# Edits to a nanobody directed at a HigB family toxin

The surface covered by this nanobody combines helix, strand and loop, with aromatic side chains lying among charged ones. It belongs to a HigB family toxin from a type II toxin-antitoxin system of Chitinophagaceae. Every statement about binding here derives from computed structures, and nothing has been measured.

Target sequence: MRLLARPIVNDFIRKHPPASVPLNDWFRKTEKADWRDFVHVKETFNSCDGIGNDRYVFNIGGNNYCVVAMINFRARFVYIRGVLTHAEYDSMRGKLDSL

Starting nanobody: QVQLVESGGGSVQAGGSLRLSCAASGSISSPYTWGWYRQAPGKQRELVAAITRDGNASYADFVKGRFTISRDNAKNTVYLQMNSLKPEDTAVYYCKASIAVNPSSFHLGRYWGQGTQVTVSS

Folding the sequences together gives this model.
Amino acid sequence: MRLLARPIVNDFIRKHPPASVPLNDWFRKTEKADWRDFVHVKETFNSCDGIGNDRYVFNIGGNNYCVVAMINFRARFVYIRGVLTHAEYDSMRGKLDSL
Amino acid sequence: QVQLVESGGGSVQAGGSLRLSCAASGSISSPYTWGWYRQAPGKQRELVAAITRDGNASYADFVKGRFTISRDNAKNTVYLQMNSLKPEDTAVYYCKASIAVNPSSFHLGRYWGQGTQVTVSS
Repeated sequence: MRLLARPIVNDFIRKHPPASVPLNDWFRKTEKADWRDFVHVKETFNSCDGIGNDRYVFNIGGNNYCVVAMINFRARFVYIRGVLTHAEYDSMRGKLDSL
Repeated sequence: QVQLVESGGGSVQAGGSLRLSCAASGSISSPYTWGWYRQAPGKQRELVAAITRDGNASYADFVKGRFTISRDNAKNTVYLQMNSLKPEDTAVYYCKASIAVNPSSFHLGRYWGQGTQVTVSS
């Protein structure tokens, strides 16, 4: 997949240095993946959820962080919309699918 | 105390059809992601189909358009229509749902049903 909006992740790692290893692992797996649909995403990341409006949530570093991304399967693009701690994720009621 | 309850399993001859249902009970918001999984004896549990909150359906290659996943958000229910069944489809079928644990948060719990047996005889 082609990853877009990487600066969001770099900014998050600056604020949360322990996130570097699990987020870089997520990047590597996502760049190497050829996801044709949501089932193929779940084969790479079993805990991935579809939240609507083409947005997907990935659990990163166990329960510490998540990535919200928009995925265009036809174009093979992954647009990173946000990187959140689980506390921030839990507080974003009804807005995750608009990121 | 969220419970997922599967129904619609049973025995059919090859070429037959079954419709599985899975309902989420409790005081819950509509599930985000539904999945159907299956496990044959001595095999690992495998993903069959998944459907997103907005109804985007996706399927494993081995079902090849024979199965259709759908959801009814008003009833908190997912369905699996299984057509052109083969003996190789014999397994225990499980539903899985991602559901908000608390109405005031987006933390998703992941819940499994108890499973329903599907047996396809030649």

Residues are numbered sequentially along each chain, without an antibody numbering scheme. Initially, CDR1 and CDR2 cover target F38 and the strand from D49 to G52, while CDR3 reaches target S47, D49, Y89 and R93. Each mutant is built on the current lead, at first the starting design, and compared with it. Edits always refer to the binder.

## 1. T52S+R53H+S98T

When T52S+R53H+S98T is modeled, the complex is destabilized and has no reliable pose. In the lead, CDR2's T52 rests against target F38 and G50, its neighbor R53 grazes the strand, and CDR3's S98 hydrogen-bonds to target D49. Removing a methyl at 52 may loosen packing and adding one at 98 may crowd that bond, but the effects cannot be separated.

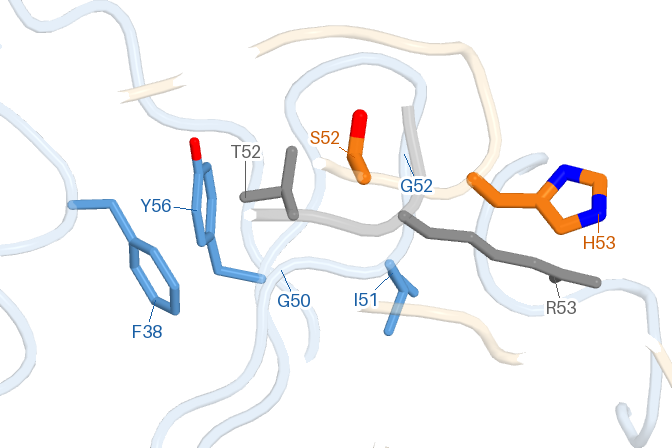
T52S and R53H near target F38, G50 and I51, with old side chains gray, new ones orange and target residues blue. These views use one predicted model apiece and draw its polar contacts as dashes; only those that persist from model to model count as bonds in the text.

## 2. T33E+N56R

Introducing T33E+N56R is predicted to raise binding. In CDR1, E33 keeps threonine's contacts with target F38 and the G50 backbone and adds a salt bridge to target K42, despite lying near the acidic D49. In CDR2, N56 has no stable partner, whereas R56 pairs with target D54 and touches F73. Either new charge pair could outweigh binder S58's lost packing against target D37. This mutant becomes the current lead.

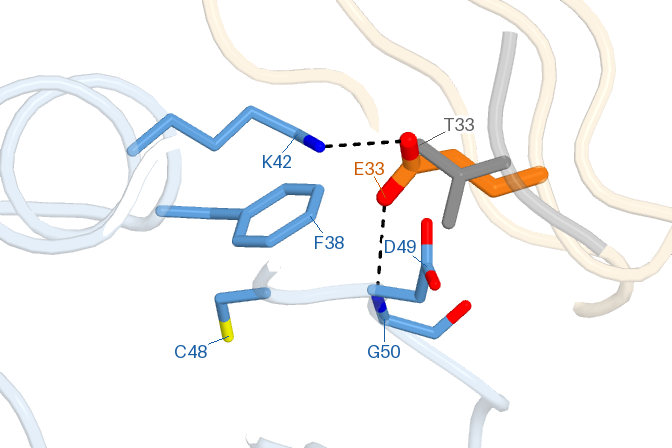
T33E beside target F38, K42, D49 and G50.

## 3. E33D+S105G

Relative to the current lead, E33D+S105G seems to leave modeled complex formation essentially unaffected. The shorter aspartate still reaches target K42, F38 and G50, suggesting that either acid serves. CDR3's S105 only brushes target D90 and M92, so glycine gives up little. Binder R53 gains a backbone hydrogen bond to target G50, while R56 leaves target F73. The lead is retained.

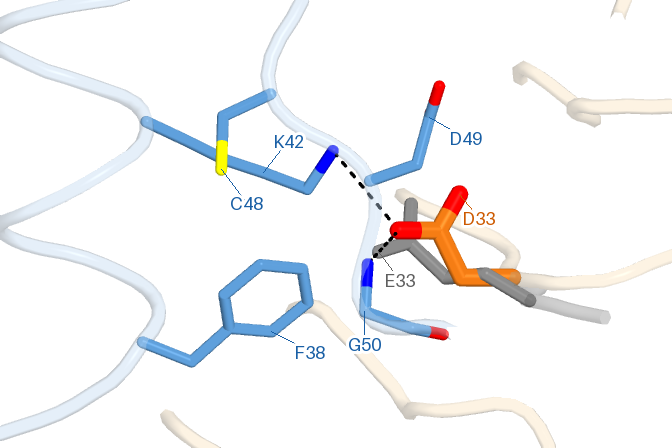
E33D beside target F38, K42 and D49.

## 4. D54Y+S58H+H107K

Our model suggests that D54Y+S58H+H107K severely hinders recognition, leaving no dependable placement. In the lead's CDR2, D54 hydrogen-bonds to the target N53 backbone, and S58 to target D37 and V39. CDR3's H107 bonds to target H86 and D90. Rings at 54 and 58 may be too bulky for such close contacts.

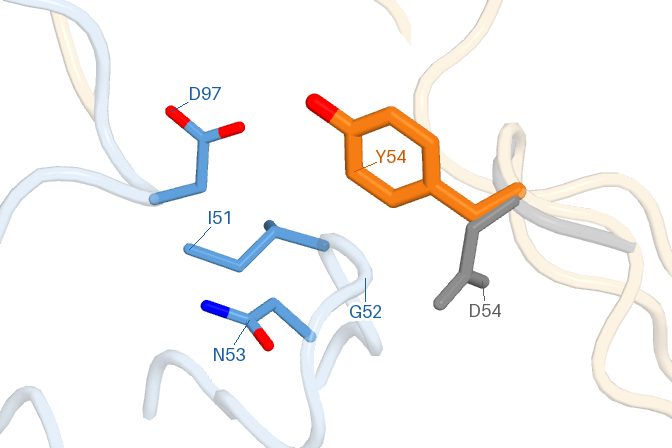
D54Y overlaid on the lead's pose, near target G52 and N53.

## 5. Y32F+E33Y+R53N

For Y32F+E33Y+R53N, the predicted outcome is a large loss of affinity, with no trustworthy pose. Phenylalanine could plausibly keep Y32's contact with target I51. The other edits remove charges that form salt bridges, E33 with target K42 and R53 with target D97, which seems the likelier cost.

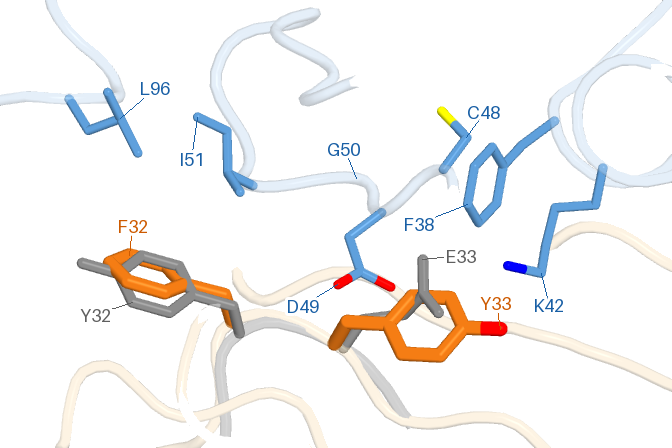
E33Y and Y32F near target F38, K42 and I51.

## 6. E33H+H107A+R110H

When E33H+H107A+R110H is modeled, the complex is strongly destabilized and its geometry uncertain. Histidine lacks the negative charge that pairs with target K42, and alanine cannot reproduce H107's side-chain bonds to target H86 and D90. CDR3's R110, which lies against target S47, also changes, so no single edit can be blamed.

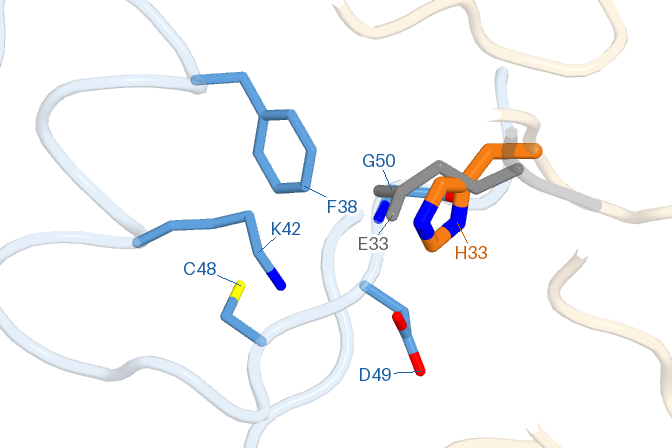
E33H beside target F38, K42 and D49.

## 7. E33V+R110G

Introducing E33V+R110G is expected to lower binding sharply, and no clear pose emerges. Valine cannot pair with target K42, while glycine removes the side chain covering target S47. The starting design docks with an uncharged threonine at 33, so lost charge is probably not the whole explanation.

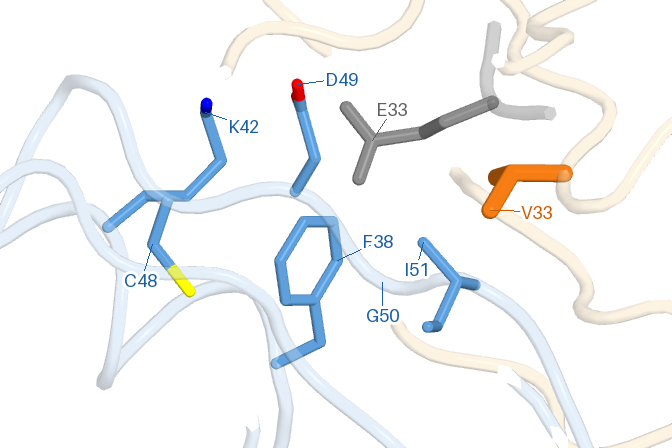
E33V beside target F38, K42 and G50.

## 8. D54N+Y59T

Relative to the current lead, D54N+Y59T seems to disfavor modeled complex formation. Asparagine resembles aspartate in size, yet loses the hydrogen bond to the target N53 backbone and only skims G52. Binder position 59 remains marginal to target D37 and V39 with either side chain. This points to the carboxylate at 54, a stronger acceptor than an amide, although Y59T may contribute.

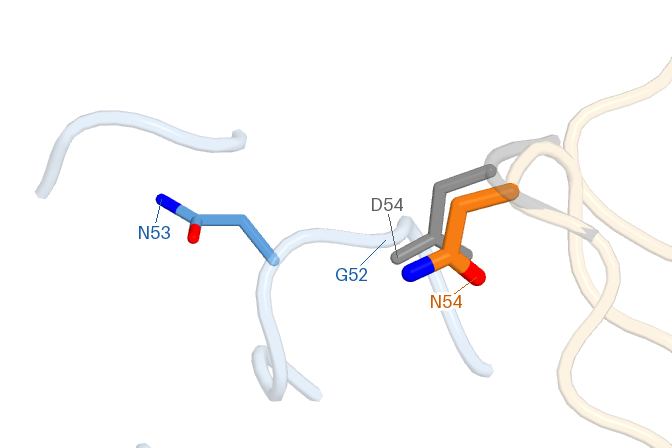
D54N beside target G52 and N53.

## 9. E33Y+R110T

Our model suggests that E33Y+R110T greatly hinders recognition, and the binder cannot be placed reliably. Tyrosine replaces the acid facing target K42 with a large ring that may not fit beside F38. Threonine may also be too short to take over R110's contact with target S47.

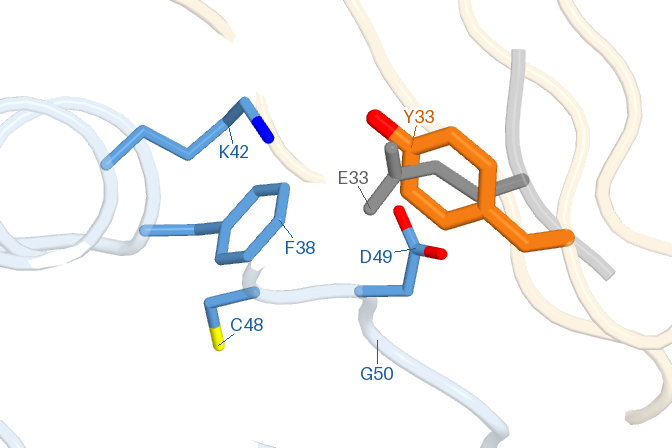
E33Y beside target F38, K42 and D49.

## 10. A50N+S98A+F106M

The prediction for A50N+S98A+F106M is a steep loss of affinity without a settled pose. CDR2's A50, lying against target F38, becomes larger and polar, and position 98 loses the hydroxyl that bonds to target D49. CDR3's F106 occupies a largely nonpolar patch including target Y89, M92 and L96. Methionine could suit that patch, making the other edits more suspect.

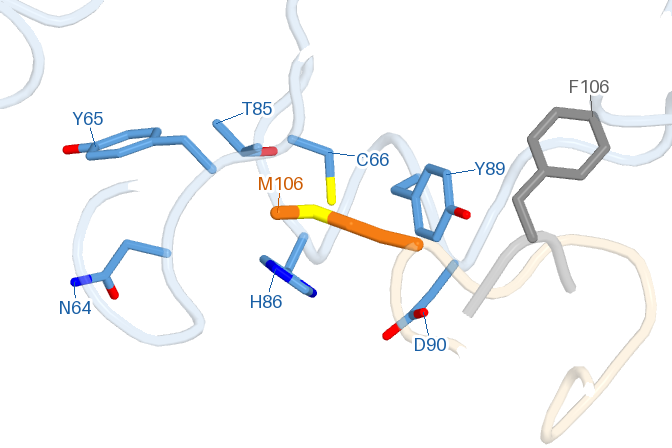
F106M overlaid on the lead's pose, near target H86, Y89 and D90.

## 11. E33H+K96G

When E33H+K96G is modeled, the complex is heavily destabilized and lacks a credible arrangement. Removing binder K96 should relieve repulsion from target K42, but E33's salt bridge to that lysine goes too. Glycine may also loosen the base of CDR3.

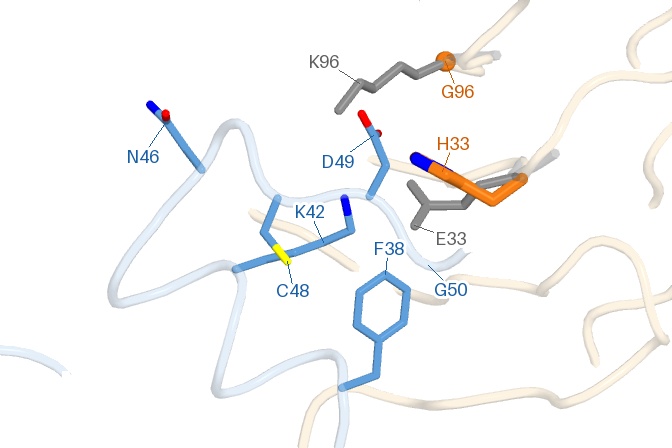
E33H and K96G overlaid on the lead's pose, near target F38, K42 and D49.

## 12. D54Q+R110S

Introducing D54Q+R110S is predicted to lower binding substantially, leaving the pose unresolved. Glutamine is longer than the aspartate that bonds to the target N53 backbone, and uncharged. Serine offers little of arginine's surface to target S47. Both changes may weaken the hold on the strand and its flanking loops.

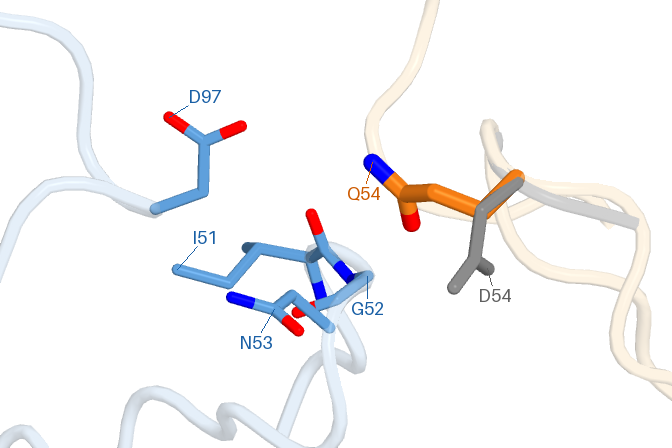
D54Q overlaid on the lead's pose, near target G52 and N53.

## 13. E33D+F106L+R110H

Relative to the current lead, E33D+F106L+R110H seems to favor modeled complex formation. H110 keeps the contact with target S47 and adds a hydrogen bond to D49. L106 retains target Y89, M92 and L96 while giving up G94 and K95. D33 keeps its bond to target G50 but loses F38 and the K42 salt bridge, so that pairing appears dispensable. Binder R53 gains a backbone bond to target G50.

Because E33D appears in the neutral mutant 3, the CDR3 edits are the likelier source of the gain. All three edits enter the current lead.

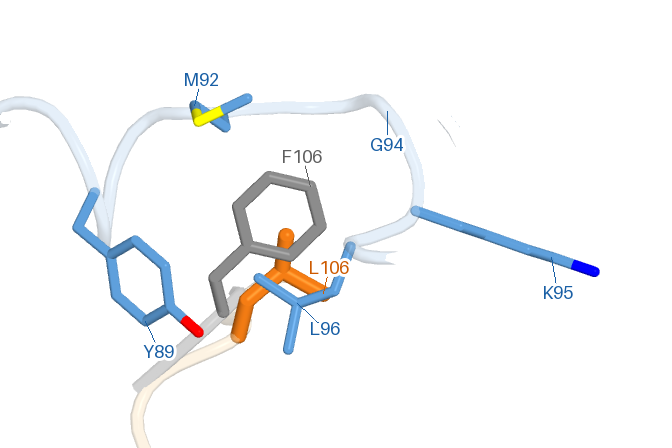
F106L beside target Y89, M92 and L96.

## 14. A50F+L108H+H110S

Our model suggests that A50F+L108H+H110S badly hinders recognition, with no convincing placement. Phenylalanine may collide with target F38 where alanine fits. The CDR3 edits replace both L108, which rests on target D49, and H110, which hydrogen-bonds to it.

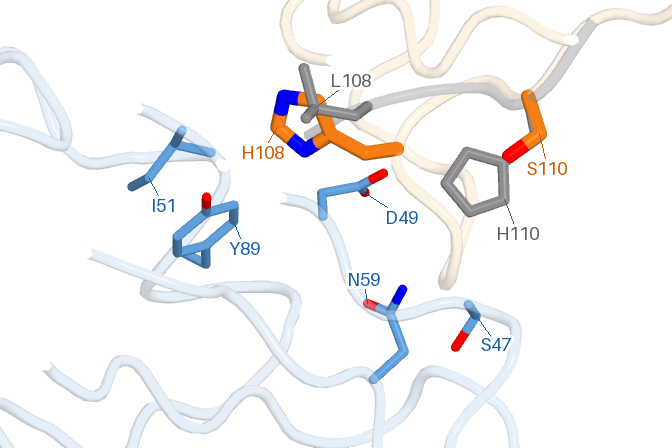
H110S and L108H overlaid on the lead's pose, near target S47 and D49.

## 15. D33K+S58L+S104W

For D33K+S58L+S104W, a major loss of affinity is predicted, and the pose is indeterminate. Lysine at 33 might attract target D49 but would bring positive charge near K42. Leucine cannot make S58's side-chain hydrogen bond to target D37 and may crowd it. Tryptophan adds bulk where S104 hardly meets target D90 and M92.

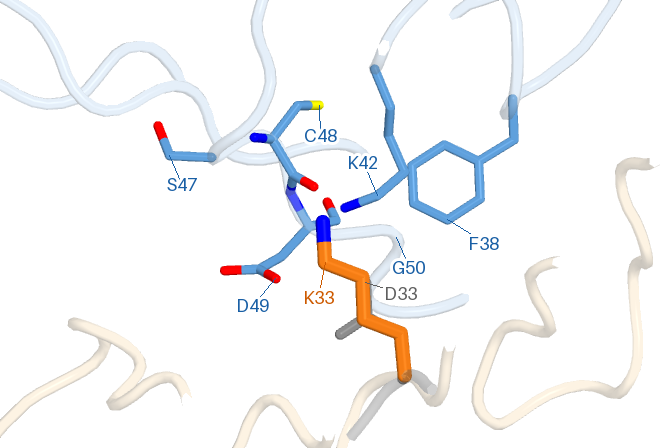
D33K overlaid on the lead's pose, near target K42 and D49.

## 16. T52Y+S58Y

When T52Y+S58Y is modeled, the complex is severely destabilized and no orientation is well supported. Both original residues are small and lie directly against target F38. Two tyrosines probably overfill this part of the interface.

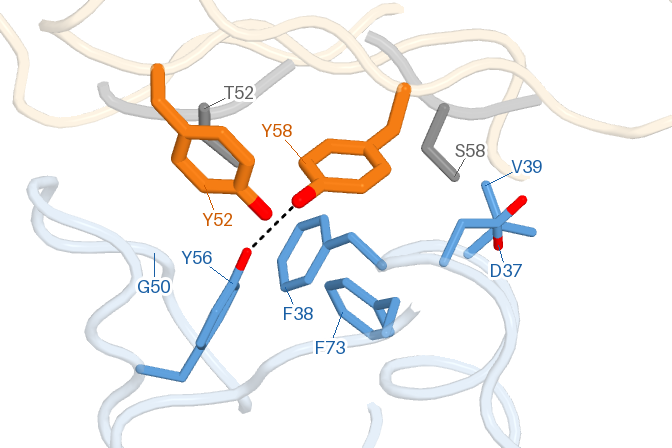
S58Y and T52Y near target D37, F38, V39 and G50.

## 17. R53N+L106W+L108G

Introducing R53N+L106W+L108G is expected to lower binding greatly, with no dependable pose. Asparagine could keep R53's backbone bond to target G50 but perhaps not its packing against I51. Tryptophan may exceed the space beside target Y89, and glycine removes the side chain covering target D49.

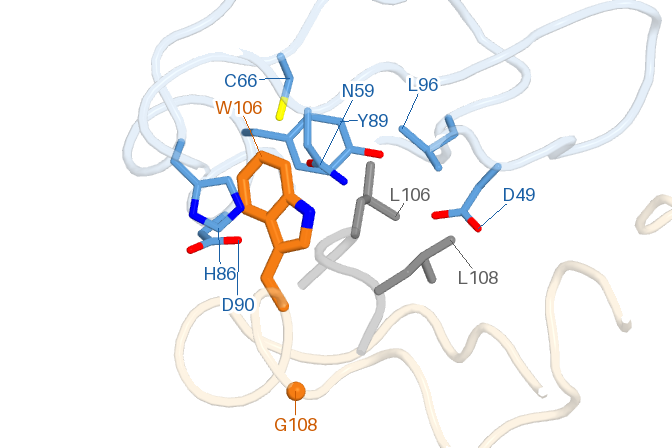
L106W and L108G overlaid on the lead's pose, near target D49, Y89 and L96.

## 18. D54S+L106F

Relative to the current lead, D54S+L106F seems strongly to disfavor modeled complex formation, and the pose becomes unreliable. Earlier leads accommodate phenylalanine at 106 against target Y89, M92 and L96. Suspicion therefore falls mainly on D54S, which removes the carboxylate beside the target N53 backbone.

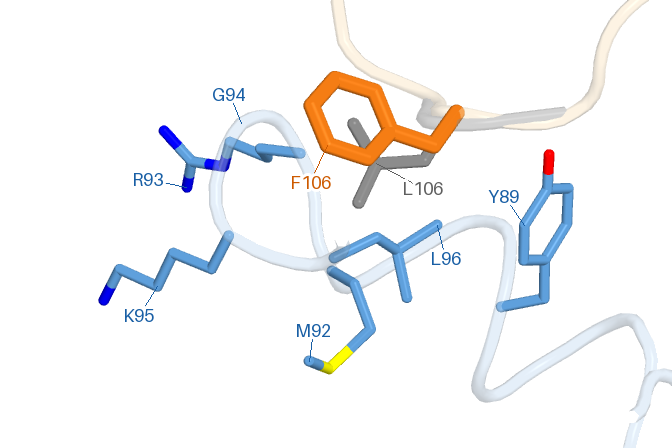
L106F beside target Y89, M92 and L96.

## 19. S58G+H107M

Our model suggests that S58G+H107M enhances recognition. In this lead, H107 contacts only target H86. Methionine gives up that hydrogen bond but lies along target H86, Y89 and D90, and its backbone bonds to D90. Glycine surrenders S58's bonds to target D37 and V39, yet binder Y59 now bonds to D37 through its backbone, D61 bonds to target H40, and T52 reaches target Y56. Closer seating of CDR2, broader CDR3 packing, or both may explain the gain. This mutant becomes the current lead.

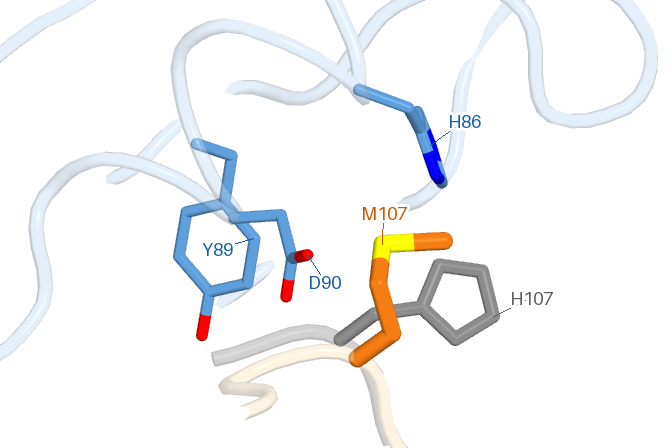
H107M beside target H86, Y89 and D90.

## The final design and what the target favors

Mutant 19 is the best design overall, carrying T33D+N56R+S58G+F106L+H107M+R110H. It has a confidently modeled interface and is predicted to bind far better than the start.

Final sequence: QVQLVESGGGSVQAGGSLRLSCAASGSISSPYDWGWYRQAPGKQRELVAAITRDGRAGYADFVKGRFTISRDNAKNTVYLQMNSLKPEDTAVYYCKASIAVNPSSLMLGHYWGQGTQVTVSS

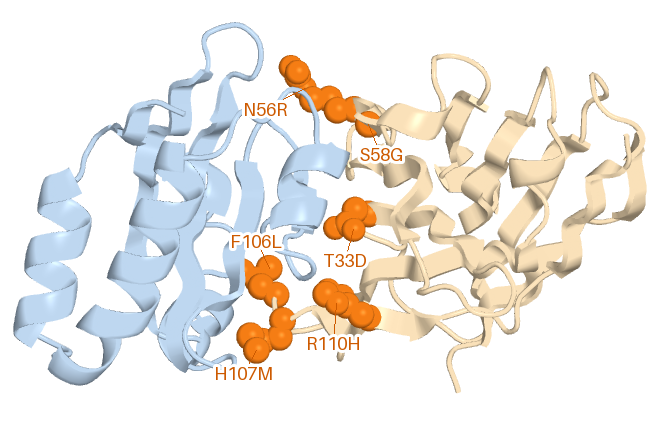
The final complex, with the target pale blue, the binder pale orange and side chains that differ from the start as orange spheres.

The predictions favor compact binder residues around target F38: alanine at 50, threonine at 52 and glycine at 58. Along the target strand, they favor a short acid at 33, hydrogen-bond donors to D49 at 98 and 110, leucine at 108 and, most consistently, aspartate at 54 beside the N53 backbone. Binder R56 and D61 complement target D54 and R36, respectively. The patch around target Y89 suits medium-sized hydrophobic side chains, leucine at 106 and methionine at 107.

The predictions disfavor bulk at binder positions 33, 50, 52 and 58, replacement of binder D54, and very small side chains at 110. Since every mutant combines edits, these preferences are inferred from recurring patterns, and none is established for a single position alone.